# Side-chain requirements for a minibinder against a restriction-modification specificity protein

A site that mixes exposed hydrocarbon with charged groups poses a double problem: a binder must cover the nonpolar surface closely while leaving each nearby charge either water or a partner. The target here, a type I restriction modification DNA specificity domain-containing protein from Bacillota, presents such a site. Leucine, isoleucine and aromatic side chains line a helix among acidic and other polar residues, and a neighbouring loop adds a tyrosine and a tryptophan.

Target sequence: MSRDKAYTWEQRKLKEIGEIQTGNTPPTTDSQNYSEDGMLWVTPTDIEELVITKTAKRISEIGKKKARIASKGSVLVTCIASIGKNTLLSEDAAFNQQINSISPNGEYDSYFLLTQSFKISEKMANSAATATMQIVNKSQFSNLDTILPIYTEQVEIGRLFLYLDNIITLHQRRSSRIIKSSAA

Starting design, a helical minibinder of 94 residues: MKTLSEKLRDIKIKIIGKIQEKIKSSEKKVKNLRKFRKAYLKFLTGKGKRKKYKEEFIDVVAEFLDEDDLDLLEAILDEIIELLDDDDDDDDDD

Predicted starting complex, target first:
């Protein structure tokens, strides 16, 4: 019985999976809102890895009071212009208005959700191609769906993809070193 | 006796290991590991097209498995299709 349920994938809306927020930008004209010692401040340009660890700017303790913040384990999804630049938070972060976050509840695995987010982004990109300008607001994002197995299977798939992504990164770094060496 | 999940995990790990063992170039390793990941995810999420994606997945990994492992993989994937697609009872469209 529980084995059969493990392989059954069920459709869920993102609002059923977790808390959703659209980012915002504390005024950049007030330099007190930003600090090199602060929390990550994520913009689409900063998203270069599956797990984000650094950003060009960081938000100060003052700026945090004016910002929407997603917790460690949340997935950030770009929803304007740069659709499909998705990343997982390994620490709390604030993020700009081009990005929606989803903070999964305890029945959903963060890394599995990250992997599913690229399929969600593909759906968004296909829909955007049929309109004059596509902005996926919080309500529209919240009503997107994905399919998921039970939590324990999510964890197993998430672990596999984490393992694969680490191997891929390792071999990409070897390729970069070889190219650098040849150029020198 | 191993469960379906355990059998699937074991064969996926074997495929990853064979890609790394048989391919010398780091660039080609990355290409093949990405192909494997993409094909597996397509199969898992491709409701209504899983029979097609099963064949595509098997084609991607065929050079890394012997005949017995390929037969096992196909049997595992067929069982997963039964579980995932039969759950909807949606033979009214297709």

All structures and outcomes described here come from computational prediction, and none has been measured in an experiment. Each variant is built from, and compared with, the best design so far, called the reference.

## 1. R37E/T45V

Both mutations lie in binder helix 2. R37 rests against target F161 and L164 and forms a salt bridge with target D165, while T45 touches target W9 and I147. The variant is expected to be a weaker binder and is set aside. Its position on the target is unresolved, but a carboxylate facing target D165 would plausibly turn attraction into repulsion. T45V may also contribute.

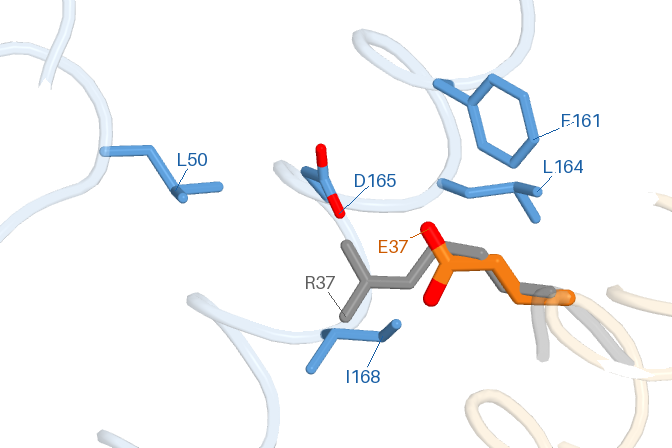
R37E near target F161, L164 and D165, with the old side chain in gray, the new one in orange and target residues in blue. Each close-up shows one of several predicted models, with close polar atoms joined by dashes; the description keeps to bonds found in a majority of the models.

## 2. L44I/L84Y

Binder L44, in helix 2, contacts target W9 and I157, and binder L84, in helix 4, lies along target Y7, T8 and W9. Replacing both is predicted to diminish binding, so the reference stands. No reliable arrangement of the complex emerges. In this particular background, the altered branching and added ring may fit poorly around the tryptophan.

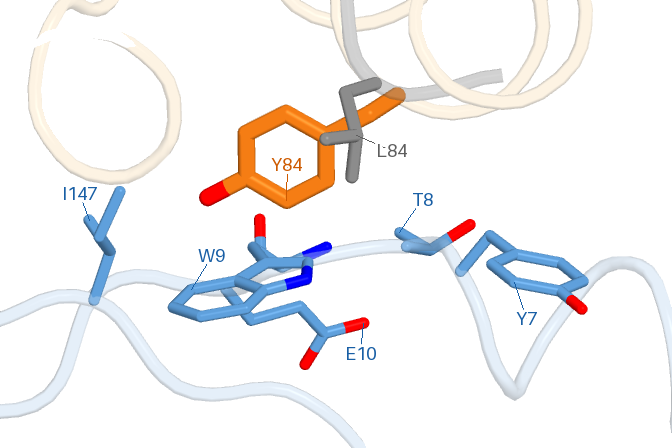
L84Y, overlaid on the reference pose, beside target Y7, T8 and W9.

## 3. I16Y/L33Y/R34H/F36L

I16 in binder helix 1 touches target Y163 and L164. In helix 2, L33 covers target L164, I167 and I168, R34 meets target I168 and hydrogen-bonds to Q172, and F36 adjoins target L164. The variant scores below the reference, and its contacts cannot be assigned. Two new tyrosines might crowd the surface around target L164, although the other mutations could equally be responsible.

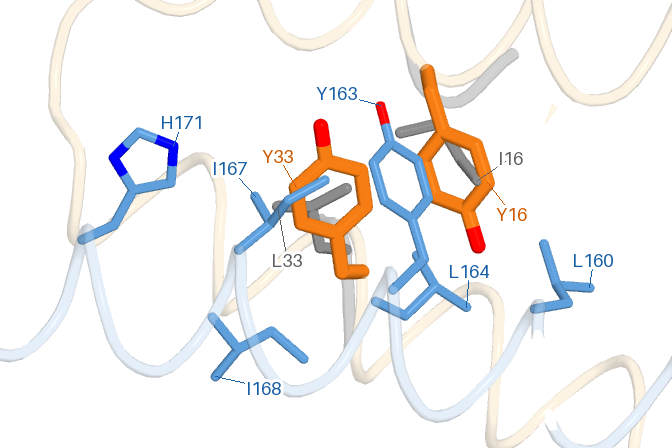
I16Y and L33Y, superimposed on the reference pose, with target Y163, L164, I167 and I168.

## 4. I16Y/S26L/K29I/R37K

Binder S26 and K29, early in helix 2, both touch target H171, and K29 sits near the like charge of target R174. They change together with I16, beside target Y163 and L164, and R37, the partner of target D165. The result is a predicted loss, without a dependable binding geometry. Any relief of repulsion at position 29 appears insufficient to offset the combined changes, even with lysine preserving the charge at 37.

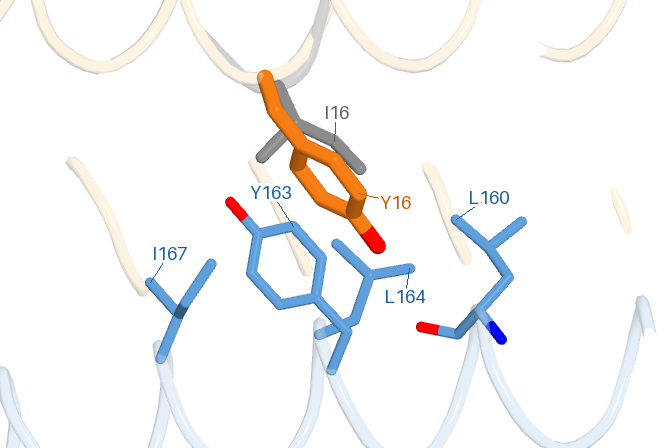
I16Y, placed on the reference pose, near target L160, Y163 and L164.

## 5. L4M/V30T/R37E/L84V

Binder L4, in helix 1, and L84 both contact target Y7, V30 in helix 2 meets target I168, H171 and Q172, and R37 pairs with target D165. This combination is expected to reduce affinity. The binder cannot be placed with confidence. Charge reversal at 37 is again a suspect, as is the shorter reach of valine at 84.

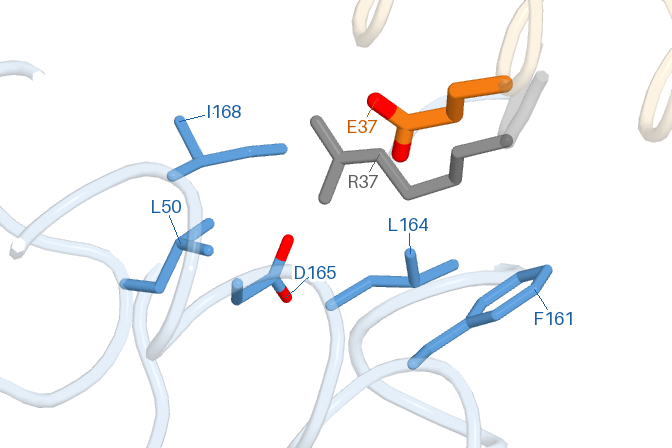
R37E, overlaid on the reference pose, among target F161, L164, D165 and I168.

## 6. Q20E/L84Y

Q20 in binder helix 1 leans on target I167, while L84 borders the target's aromatic loop. The pair is predicted to diminish binding, and the new contacts remain undetermined. Glutamate resembles glutamine in shape but is costlier to withdraw from water, which may matter beside an isoleucine; its effect is not separated from that of L84Y.

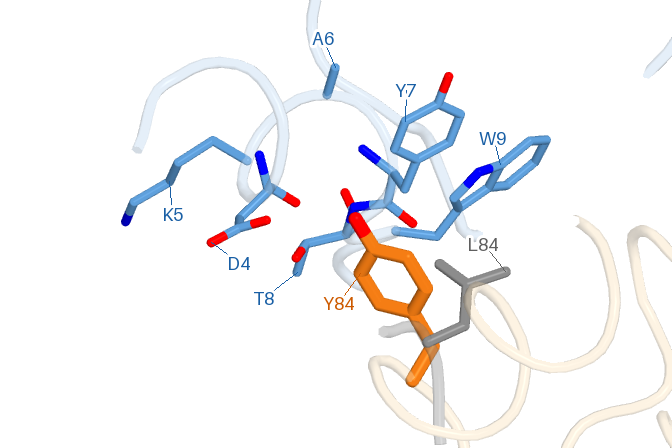
L84Y, superimposed on the reference pose, alongside target residues D4 through W9.

## 7. Q20E/S26K/L44I/L84Y

These mutations span the interface, from binder Q20 and S26, against target I167 and H171 respectively, to binder L44 and L84, which share target W9. A weaker binder is expected, and no trustworthy pose is obtained. Lysine at 26 could add repulsion near target R174, but the other three mutations have already appeared in losing combinations.

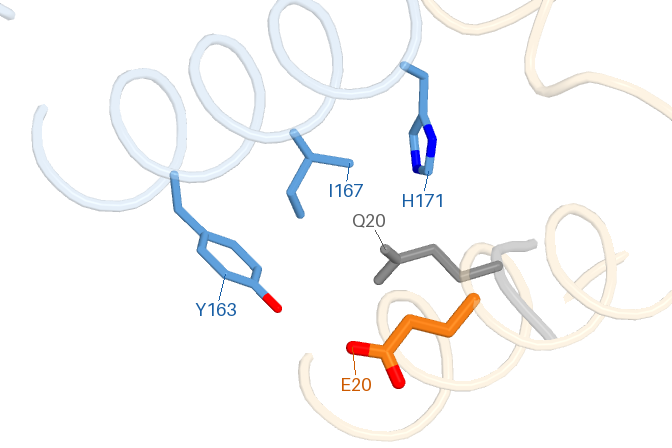
Q20E, placed on the reference pose, with target Y163, I167 and H171.

## 8. E27R/R37H

In binder helix 2, E27 only grazes target S175, whereas R37 combines nonpolar contact with its salt bridge to target D165. The variant scores below the reference. Its geometry is uncertain, but histidine, shorter than arginine and mostly neutral, would probably struggle to maintain that bridge.

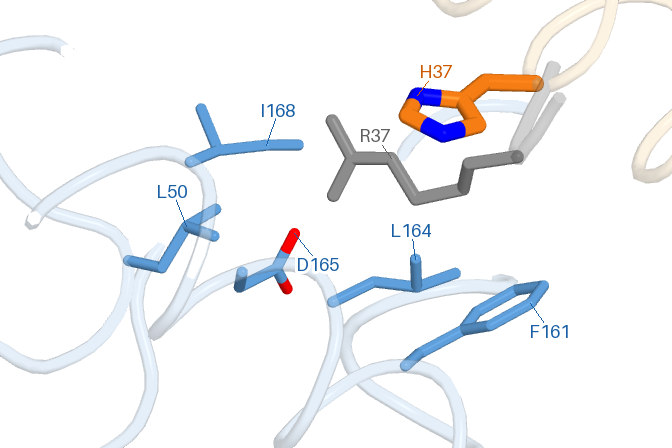
R37H, overlaid on the reference pose, near target F161, L164 and D165.

## 9. L4R/L33I

Binder L4 contacts the target's Y7, and L33 sits among target L164, I167 and I168. Mutating these leucines gives a predicted loss, with no settled placement on the target. Arginine brings charge to a nonpolar contact, and isoleucine branches closer to the helical backbone, so either could disturb the fit.

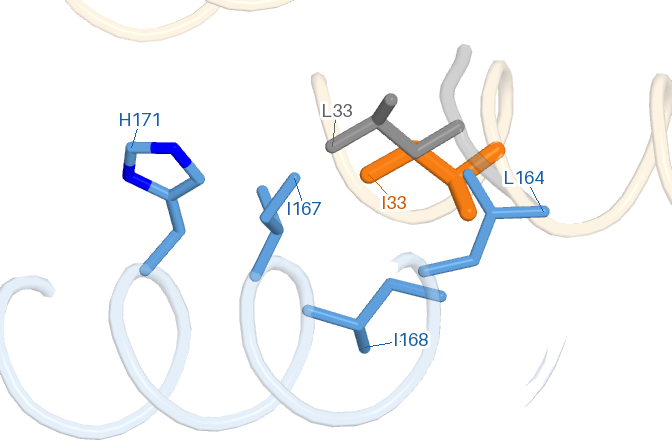
L33I, superimposed on the reference pose, with target L164, I167, I168 and H171.

## 10. T3I/S26D

T3, at the start of binder helix 1, touches target R3, and S26 touches target H171. The mutations are expected to reduce affinity. Aspartate might seem a natural neighbour for target R174, but no credible model of the contacts is available to explain the result.

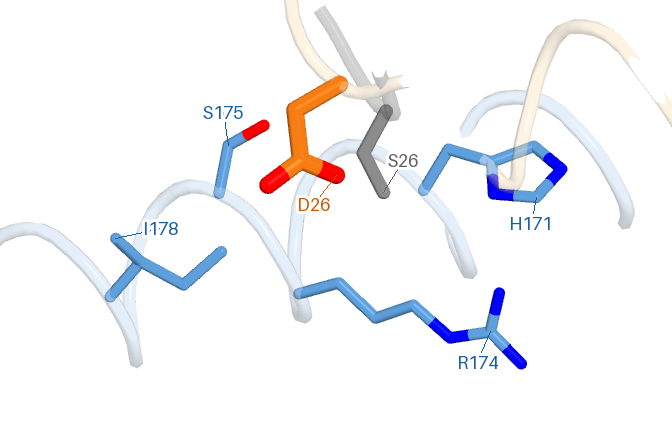
S26D, placed on the reference pose, near target H171, R174 and S175.

## 11. F36M/R37L/I80F/L84E

Binder F36 and R37 both contact target L164, while I80 and L84 in helix 4 both contact target Y7. The variant is expected to be a weaker binder, leaving the starting design as the reference. Although the pose is unresolved, leucine cannot form a salt bridge with target D165, and glutamate may be poorly suited to the aromatic loop.

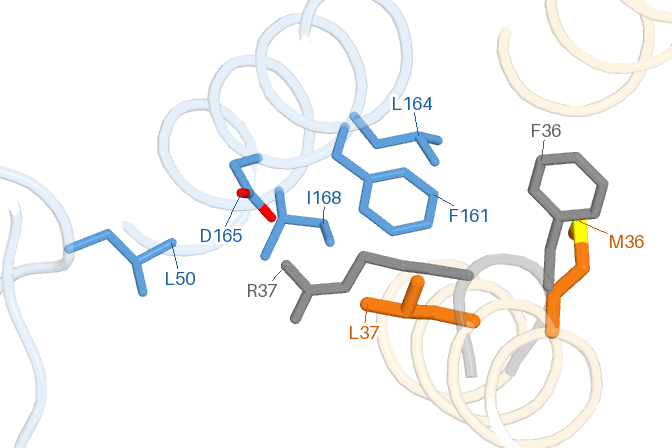
R37L and F36M, overlaid on the reference pose, with target F161, L164, D165 and I168.

## 12. I13T/Y40L

I13 in binder helix 1 has no persistent contact with the target, and Y40 in helix 2 lies against target L160 and F161. The outcome is a large predicted gain, and both mutations pass into the new reference.

T13 likewise lacks a steady partner, while L40 retains contact with target F161. The binder shifts as a whole: L4 leaves target Y7 for E153 and I157, and S5 gives up its hydrogen bonds to target Y7 and meets target E156. A smaller side chain at 40 may let the binder settle better along the target helix, though an indirect contribution from I13T cannot be excluded.

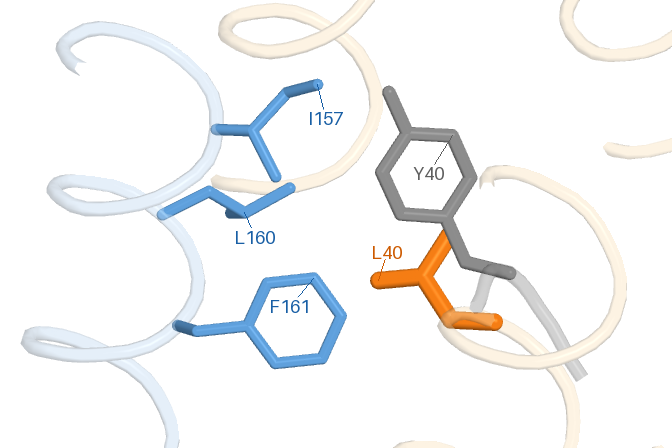
Y40L beside target I157, L160 and F161.

## 13. Q20W/V30M

In the new reference, binder Q20 touches target I167, and V30 touches target H171 and Q172. Enlarging both is predicted to diminish binding sharply, and neither mutation is kept. The complex no longer has a well-defined arrangement, suggesting that this polar end of the site may not accommodate so much added bulk.

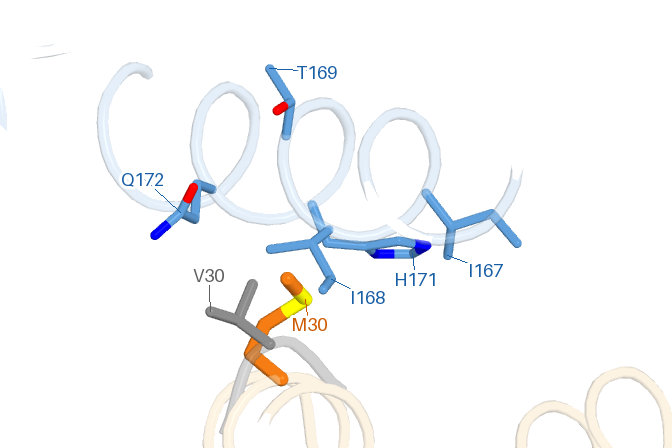
V30M near target I168, H171 and Q172.

## 14. L8Y/L41I

L8 in binder helix 1 nestles among target E156, I157 and L160, and L41 in helix 2 contacts target T115 and F161. The variant scores far below the reference and yields no reliable contacts. A tyrosine at 8 could wedge the helices apart, while different branching at 41 could loosen the fit against target F161.

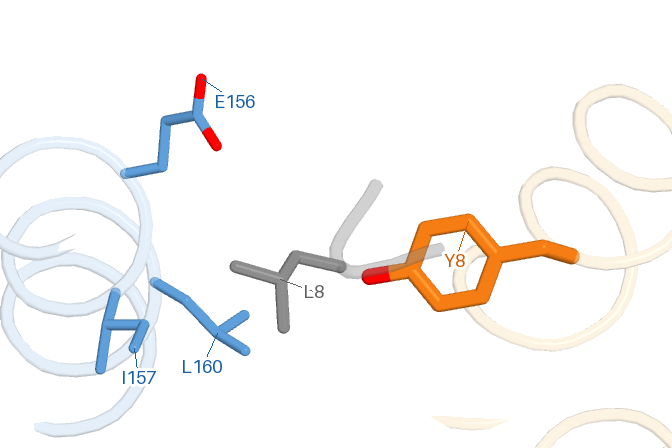
L8Y, superimposed on the reference pose, with target E156, I157 and L160.

## 15. L44I/F57L/L84Y/D87L

Binder L44 now contacts target F161, and L84 contacts target W9. Neither F57 in binder helix 3 nor D87 in a binder loop engages the target consistently. Together the mutations are predicted to boost binding, and all four are retained.

I44 reaches target W9 and I157 as well as F161. Y84 lies against target Y7 and W9 and hydrogen-bonds to target E153, a plausible use of both ring and hydroxyl. Elsewhere, binder I16 regains contact with target Y163, and Q20 gains a hydrogen bond to target H171.

L44I/L84Y gives a predicted loss in variant 2, so its value appears to depend on context. The shift accompanying I13T/Y40L may position these side chains more favorably, or L57 and L87 may help indirectly despite making no steady target contact.

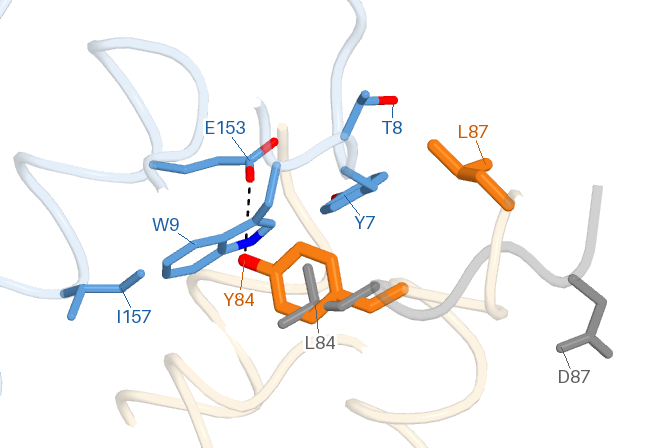
L84Y and D87L, shown with target Y7, W9, E153 and I157.

## The resulting design and what the site favors

The best design overall is variant 15, which carries I13T/Y40L/L44I/F57L/L84Y/D87L. It scores far above the starting design, and its interface is predicted with confidence.

Final sequence: MKTLSEKLRDIKTKIIGKIQEKIKSSEKKVKNLRKFRKALLKFITGKGKRKKYKEELIDVVAEFLDEDDLDLLEAILDEIIELYDDLDDDDDDD

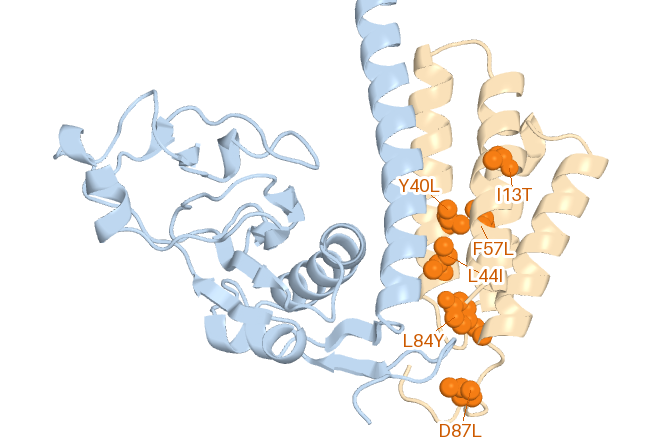
The final complex, with the target in pale blue, the binder in pale orange and side chains that differ from the start as orange spheres.

The predictions favor a largely aliphatic binder surface along the target helix. Binder L8, I11, I16, L33, L40, L41 and I44, together with F36, cover the nonpolar stripe from target I157 to I168. Polar partners border this core: binder R37 pairs with target D165, while binder S5, Q20, R34 and T45 hydrogen-bond to target E156, H171, Q172 and K119, respectively. At the aromatic loop, tyrosine at binder position 84 is favored only in the company of the other final mutations.

Because every variant combines mutations, advice on single positions remains an inference. The predictions favor keeping arginine at 37, since every variant replacing it scores lower, and using leucine at 40 alongside T13. They disfavor combinations that put tyrosine at 8, 16 or 33, glutamate at 20, or added bulk at both 20 and 30. Overall, they favor moderately sized nonpolar side chains at the centre of the interface, with charged and hydrogen-bonding groups placed where the target offers a partner.